# Design review: a nanobody against an Actinomycetes DUF3263 domain-containing protein

Target sequence: MTWLNPISIERLIDFAAAHPGPVVGAVDEAVRKDFGISPARYLQLLNRAIETPEALEHDPQTTYRLRRINEQRARTREARLGHL

Starting nanobody, numbered sequentially along the chain: EVQLVESGGGLVQPGGSLRLSCAASGRTSSIDILAWYRQAPGKGRELVAGINKDDYIYYADSVKGRFTISRDNAKNTLYLQMNSLRPEDTAVYYCAAQLWEDRFTISFYEKDFGYWGQGTLVTVSS

Structure prediction before any mutation:
Amino acid sequence: MTWLNPISIERLIDFAAAHPGPVVGAVDEAVRKDFGISPARYLQLLNRAIETPEALEHDPQTTYRLRRINEQRARTREARLGHL
Amino acid sequence: EVQLVESGGGLVQPGGSLRLSCAASGRTSSIDILAWYRQAPGKGRELVAGINKDDYIYYADSVKGRFTISRDNAKNTLYLQMNSLRPEDTAVYYCAAQLWEDRFTISFYEKDFGYWGQGTLVTVSS
Repeated sequence: MTWLNPISIERLIDFAAAHPGPVVGAVDEAVRKDFGISPARYLQLLNRAIETPEALEHDPQTTYRLRRINEQRARTREARLGHL
Repeated sequence: EVQLVESGGGLVQPGGSLRLSCAASGRTSSIDILAWYRQAPGKGRELVAGINKDDYIYYADSVKGRFTISRDNAKNTLYLQMNSLRPEDTAVYYCAAQLWEDRFTISFYEKDFGYWGQGTLVTVSS
């Protein structure tokens, strides 16, 4: 069973690289099958994983892309709340 | 910090049943996997069963169909119902827990479990 394999930083990053869109439909099913966790838990783990040095060592392009997306979402949220 | 305390071990005849409990305390909401391991005299510890935060369950082949892992999140308690017990099930049974934040991995490998109970002895003998 694929979900019995360890869930590592590298595996999370590789999955994200292969599925660059939102975690819905077929991607939601793939997360549950491949990791044995909910999509919400996957996103929690992924968002922590991309902040590690191990993620940068493994796949700097995917890691920087995901970090930029998270930073842009935070800036957009702050601008709407008037904090910037 | 997570603390784990096992209970429910004892002496039972072959074919009998026991129910083990593991009470968890501390940062229990952060636990990603709870598992039962066992160690027979003179042998290494082996995984018996595990359950993750989303209720995905693993059983070792040697216990599949005879043992049932479950948990009660309201009581922070892990259970192992052991039926059709055999002499080869004789071991000290350990509850173990794993948190993502400690290791940055989630797995059923013994080395990735950072928190262990003291163990409870199960003896299956005539």

Binding was never measured, and every structure and outcome described here is a computed prediction.

## Round 1: L99S + T105V

Both swaps lay in the binder's CDR3, where Leu99 had no settled contact and Thr105 only grazed the target's Pro6 and Ile7. The prediction was that this variant may well bind far more tightly than the starting nanobody, and it became the parent sequence.

Ser99 and Val105 touched no more than their predecessors, although binder Tyr56 gained a hydrogen bond to the backbone of target Arg32. The contacts did not explain so large a gain.

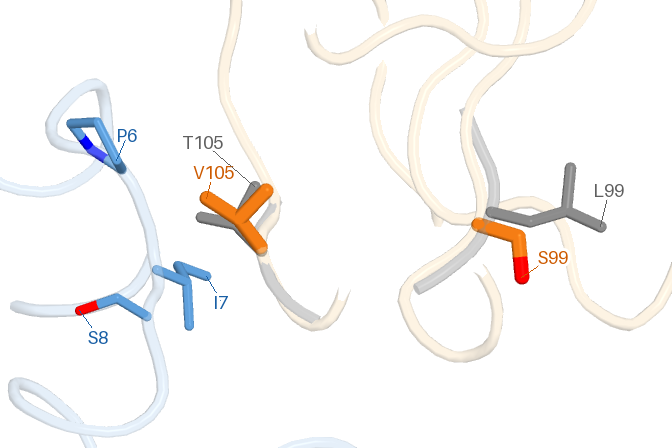
T105V and L99S near target Pro6, Ile7 and Ser8, with old side chains gray, new ones orange and target residues blue. These views use one predicted model apiece and draw its polar contacts as dashes; the description keeps to bonds found in a majority of the models.

## Round 2: R103N + Y109D

In CDR3, Arg103 had no regular partner, while Tyr109 rested on target Pro6. The predicted strength of binding shrank, and the swaps were dropped.

Neither new residue engaged the target. Aromatic rings stack well on proline, and a short, charged aspartate was probably a poor substitute.

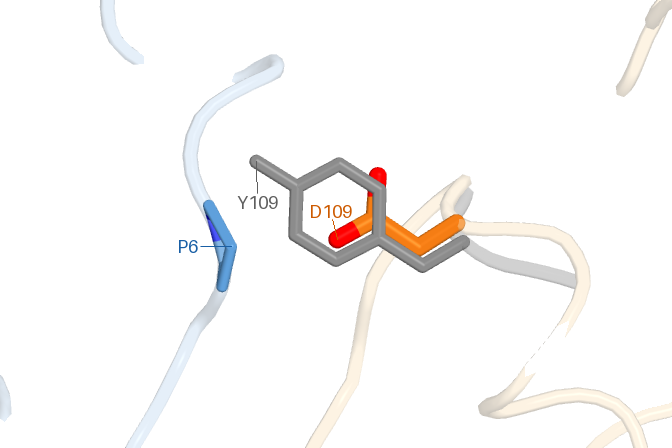
Y109D beside target Pro6.

## Round 3: Y58H + I106L

Tyr58 in CDR2 lay against target Leu4. Ile106 in CDR3 touched target Ile7 and Leu45, and its backbone hydrogen-bonded to that of Ile7. Relative to the parent sequence, the modelled variant probably bound better, and both swaps were carried forward alongside L99S + T105V.

His58 met target Trp3 instead, while Leu106 kept the backbone bond and the Leu45 contact. Elsewhere, binder Trp100 reached target Ile7, binder Asp54 added a hydrogen bond to target Ser38, and target Arg41 traded its salt bridge with binder Asp32 for contact with Lys53. The gain may have come from this wider resettling, with neither swap isolated.

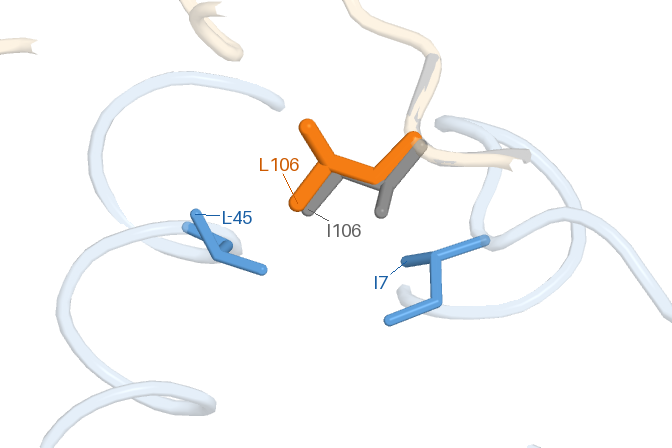
I106L with target Ile7 and Leu45.

## Round 4: F104H + Y109V

In CDR3, Phe104 lay across target Ile9, Arg48 and Thr52. Binder Tyr109 covered target Pro6 and now also hydrogen-bonded to the Leu4 backbone. Under these swaps, interaction was predicted to be strongly disfavoured, so the parent sequence stood.

His104 retained only Ile9, Val109 lost touch with the target, and binder Trp100 lost a hydrogen bond to the backbone of target Leu45. Both smaller side chains probably left nonpolar surface uncovered.

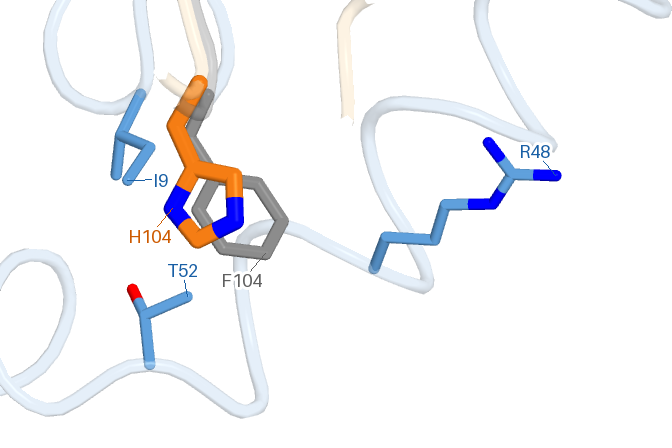
F104H with target Ile9, Arg48 and Thr52.

## Round 5: Y56S + V105I

Tyr56 in CDR2 sat against target Trp3, Gly36 and Ile37, while Val105 in CDR3 brushed target Pro6 and Ile7. According to the prediction, the variant bound far worse than the parent sequence, and it was discarded.

Ser56 reached only Trp3, and Ile105 remained marginal. The likelier cause was the missing tyrosine ring, whose breadth serine cannot match.

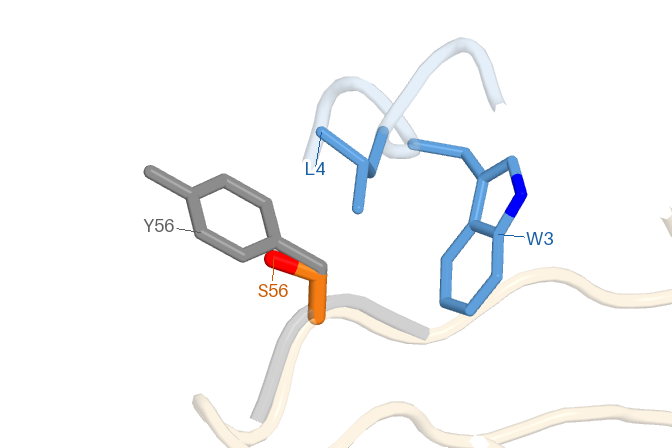
Y56S near target Trp3 and Leu4, with the old binder laid onto the new pose.

## Round 6: F104K + Y109F

These swaps replaced the binder's rings over target Ile9, Arg48 and Thr52 (Phe104) and beside target Leu4 and Pro6 (Tyr109). The binder bearing them was expected to stick less well than the parent sequence, and was not kept.

Phe109 still covered Pro6 but, lacking the hydroxyl, made no bond to Leu4. Lys104 touched only Ile9, and binder Trp100 also loosened. Thinner CDR3 packing plausibly accounted for the decline.

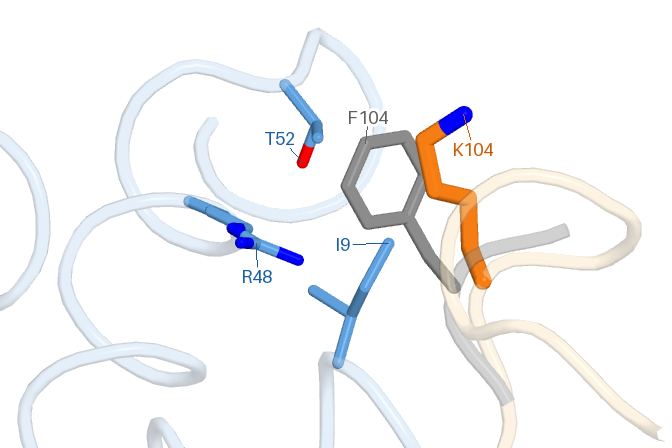
F104K with target Ile9, Arg48 and Thr52.

## Round 7: K53Q + F104H

Lys53 in CDR2 leaned on target Arg41 despite their like charges, and binder Phe104 spanned target Ile9, Arg48 and Thr52. Modelling suggested that the variant may well bind less tightly than the parent sequence, which stayed in place.

Gln53 made no lasting contact, and binder Asp32 regained its bridge to Arg41. His104 again held only Ile9, while binder Trp100 and Leu106 lost interactions with target Leu45. Any relief of repulsion apparently failed to offset these losses.

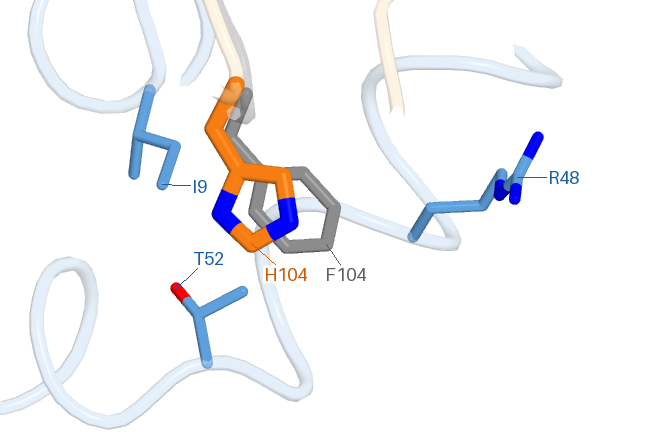
F104H beside target Ile9, Arg48 and Thr52.

## Round 8: W100F + S107G

Trp100 in CDR3 nestled among target Ile7, Ser8, Ile9, Leu12 and Leu45, hydrogen-bonding to the Leu45 backbone. Binder Ser107 touched target Pro6. The computed strength of binding fell sharply, and both swaps were rejected.

The variant could not be placed reliably, so its contacts were unknown. Phenylalanine lacks tryptophan's bulk and ring NH, and glycine can make a loop more flexible; either may have contributed.

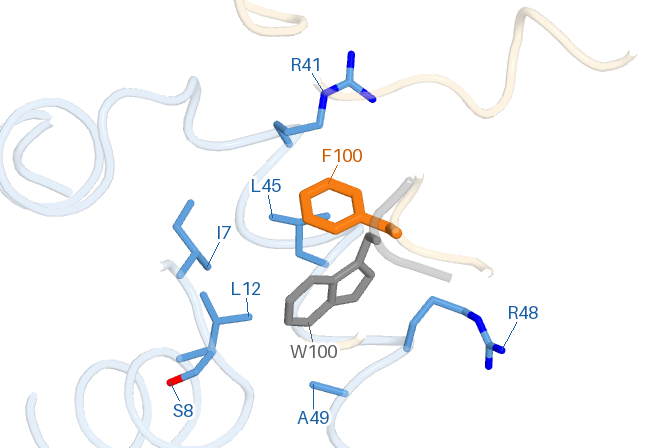
W100F among target Ile7, Leu12, Leu45 and Arg48, with the variant laid onto the earlier design's pose.

## Round 9: K53A + H58Y

In CDR2, Lys53 contacted target Arg41, and His58, here returned to tyrosine, contacted target Trp3. Relative to the parent sequence, the pair probably bound worse in the prediction, and it was left behind.

Ala53 only skimmed Arg41, Tyr58 stayed on Trp3, and binder Tyr109 lost its bond to target Leu4. Binder Phe108 and Tyr109 gained packing nearby, so the contacts gave no clear explanation.

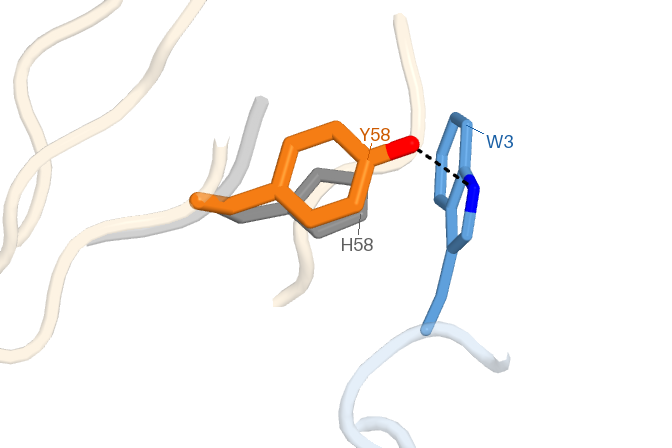
H58Y beside target Trp3.

## Round 10: W100L + S107G

Binder Trp100 occupied the nonpolar patch around target Leu12 and Leu45, and binder Ser107 adjoined target Pro6. Under this variant, the modelled interaction was heavily disfavoured, leaving the parent sequence unchanged.

No dependable binding arrangement emerged. Leucine's hydrophobicity may not have replaced the indole's shape and hydrogen bond, although S107G again confounded the comparison.

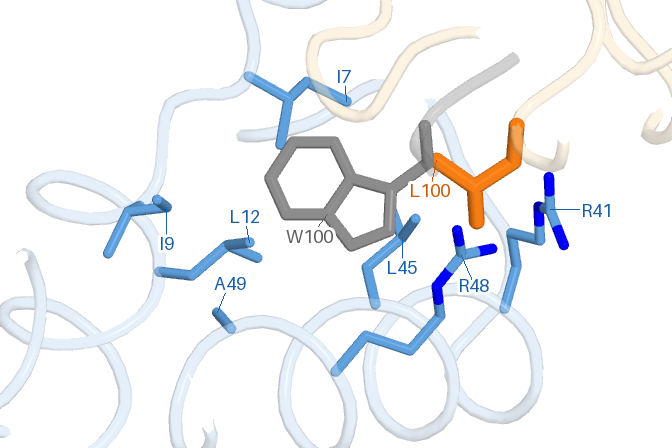
W100L among target Ile7, Ile9, Leu12 and Leu45.

## Round 11: E101D + F104R

Glu101 in CDR3 lay along target Arg48 and formed a salt bridge with it, while binder Phe104 covered target Ile9, Arg48 and Thr52. According to the prediction, the variant bound about as well as the parent sequence, which was retained.

Asp101 preserved the salt bridge without the packing. Arg104 reached both Ile9 and Thr52 and formed a salt bridge with target Glu54. That reach and pairing, which histidine and lysine had not shown, may have compensated for the missing ring.

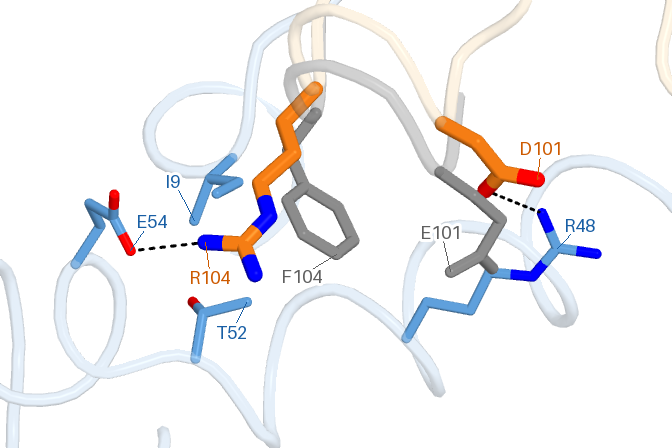
F104R and E101D with target Ile9, Arg48, Thr52 and Glu54.

## Round 12: Y56W + F104I

Binder Tyr56 met target Trp3, Gly36 and Ile37, and binder Phe104 met target Ile9, Arg48 and Thr52. The binder bearing these swaps was predicted to stick far worse than the parent sequence, and was set aside.

Its position on the target was uncertain. Tryptophan may have been too bulky at 56, or isoleucine too short at 104.

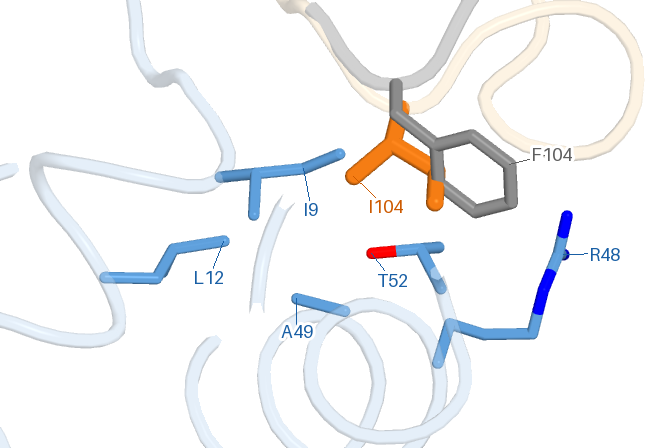
F104I near target Ile9, Leu12, Arg48 and Thr52.

## Round 13: D54E + L106W

Asp54 in CDR2 touched target Ile37 and Ser38, hydrogen-bonding to the serine's backbone and side chain. Binder Leu106 paired with the backbone of target Ile7 and touched Leu45. The computation indicated that this variant may well bind far less tightly than the parent sequence, and it was dropped.

No trustworthy complex was obtained. Both swaps added size at closely fitted sites, so glutamate may have overshot Ser38, or tryptophan crowded the backbone pairing.

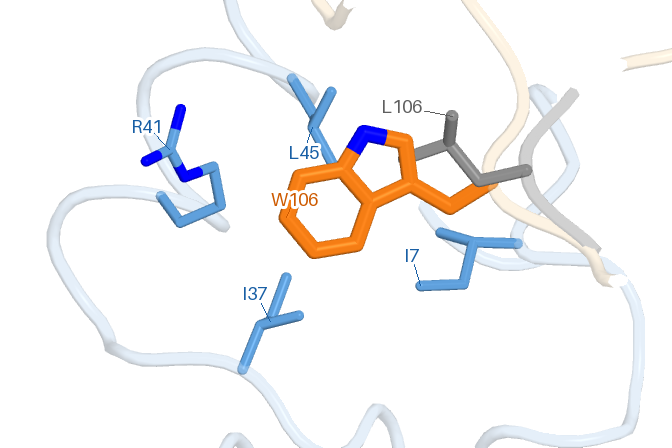
L106W with target Ile7, Ile37, Arg41 and Leu45.

## Round 14: K53W + W100F

Binder Lys53 bordered target Arg41, while binder Trp100 bridged target Ile7, Leu12 and Leu45. The expected strength of binding shrank greatly, and neither swap was adopted.

The binder's placement was unresolved. This time W100F came without S107G, adding to the suspicion that the indole mattered, but a bulky Trp53 could also have interfered.

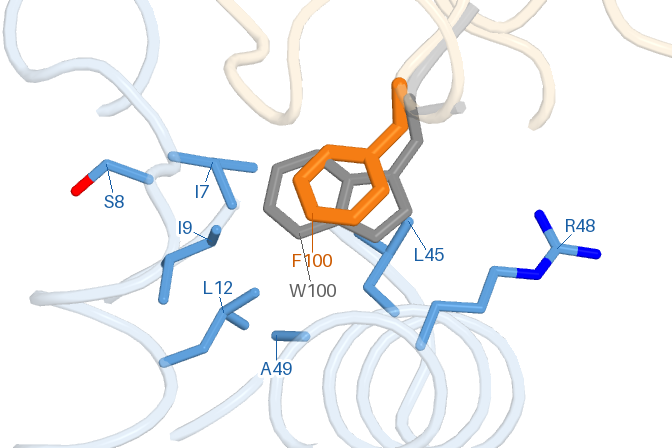
W100F among target Ile7, Ile9, Leu12 and Leu45.

## Round 15: Y56D + W100Y

Binder Tyr56 covered target Trp3, Gly36 and Ile37, and binder Trp100 covered the patch around target Leu45. Relative to the parent sequence, the modelled variant probably bound far worse, and it went no further.

The complex was too uncertain to yield contacts. Aspartate plausibly suited the nonpolar surface badly, and tyrosine may have been unable to reproduce the indole's hydrogen-bond geometry.

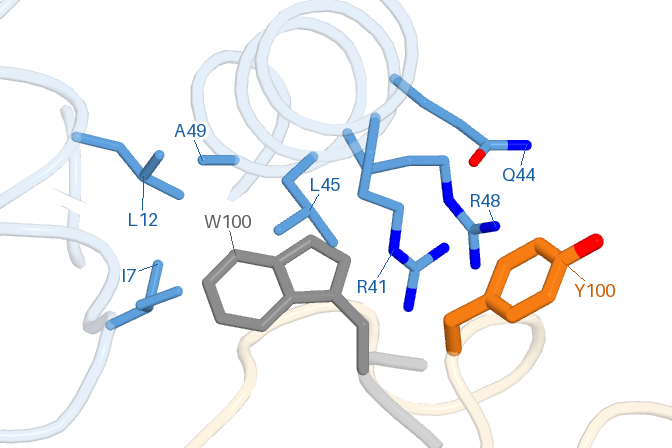
W100Y near target Ile7, Leu12, Gln44 and Leu45.

## Round 16: K53A + F108L

Lys53 in CDR2 rested against target Arg41, and Phe108 in CDR3 against target Trp3. Under these swaps, the predicted interaction was essentially unaffected, and the parent sequence was kept.

Leu108 still met Trp3, suggesting that an aliphatic side chain could serve there. Ala53 scarcely reached Arg41, and binder Tyr109 lost its bond to target Leu4 without evident net cost. In hindsight this pointed toward H58Y in round 9, without isolating it.

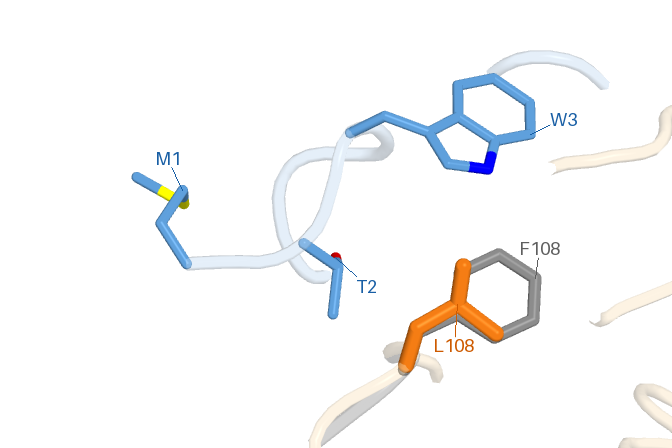
F108L with target Met1, Thr2 and Trp3.

## Round 17: Y56A + S107N

Binder Tyr56 lay on target Trp3, Gly36 and Ile37, and binder Ser107 on target Pro6. According to the prediction, the variant bound much worse than the parent sequence, and it was rejected.

No convincing docked structure resulted. Removing the ring echoed round 5, though the larger asparagine may also have fitted poorly beside Pro6.

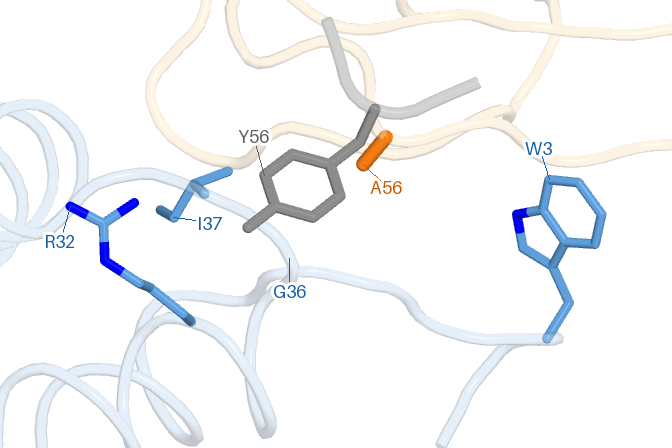
Y56A with target Trp3, Arg32, Gly36 and Ile37.

## Round 18: W100F + F108L

Binder Trp100 touched target Ile7, Ser8, Ile9, Leu12 and Leu45, while binder Phe108 touched target Trp3. The binder bearing both swaps was computed to stick worse than the parent sequence, and was not carried forward.

Phe100 met target Leu12, Leu45 and Arg48, but lost Ile7 through Ile9 and the backbone hydrogen bond. Leu108 kept Trp3. Since F108L had been tolerated in round 16, the smaller ring at 100 was the likelier cause.

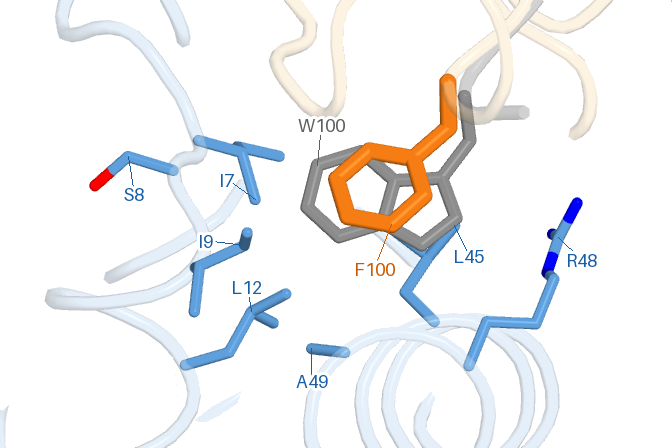
W100F with target Ile7, Ser8, Ile9, Leu12, Leu45 and Arg48.

## Round 19: V105Q + S107K

In CDR3, Val105 lightly brushed target Pro6 and Ile7, and Ser107 sat against that proline. The prediction was that the variant may well bind far less tightly than the parent sequence, so it was discarded.

Gln105 stayed peripheral, Lys107 found no stable partner, and the binder shifted, separating its Leu106 from target Leu45. A long, charged lysine may not have fitted where serine had.

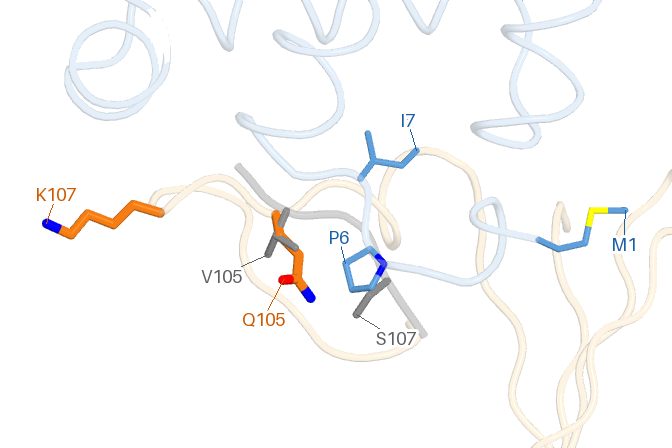
V105Q and S107K near target Met1, Pro6 and Ile7.

## The final design: Y58H + L99S + T105V + I106L

The best design was the one from round 3. It was predicted to bind far better than the starting nanobody, with moderate confidence in the modelled interface.

Final sequence: EVQLVESGGGLVQPGGSLRLSCAASGRTSSIDILAWYRQAPGKGRELVAGINKDDYIHYADSVKGRFTISRDNAKNTLYLQMNSLRPEDTAVYYCAAQSWEDRFVLSFYEKDFGYWGQGTLVTVSS

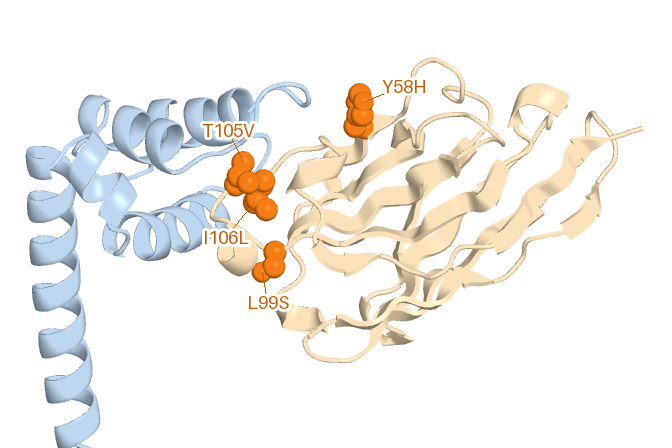
The whole final complex, with the target pale blue, the binder pale orange and side chains that differ from the start as orange spheres.

## What the predictions favoured

The predictions favoured tryptophan at binder position 100, filling the patch around target Ile7, Leu12 and Leu45 and bonding to the Leu45 backbone. They also favoured tyrosine at 56, against target Trp3, Gly36 and Ile37. Position 104 did best with a side chain reaching both target Ile9 and Thr52, either phenylalanine or, alongside E101D, arginine. Because swaps always came in pairs, these preferences were inferred.

Around that core, the best binder used Asp54 to hydrogen-bond with target Ser38, an acid at 101 to pair with target Arg48, and the backbone of Leu106 to bond with target Ile7. A small Ser107 and an aromatic Tyr109 met target Pro6, while His58 and a hydrophobic residue at 108 met target Trp3. Ser99 and Val105 were worth retaining, although contacts did not explain their joint benefit, and Lys53 looked replaceable.

The predictions argued against replacing Trp100 or Tyr56, even with other aromatics, and against removing the ring at 109. Variants that enlarged 54 and 106 together, or exchanged Ser107 for glycine or something larger, also fared poorly.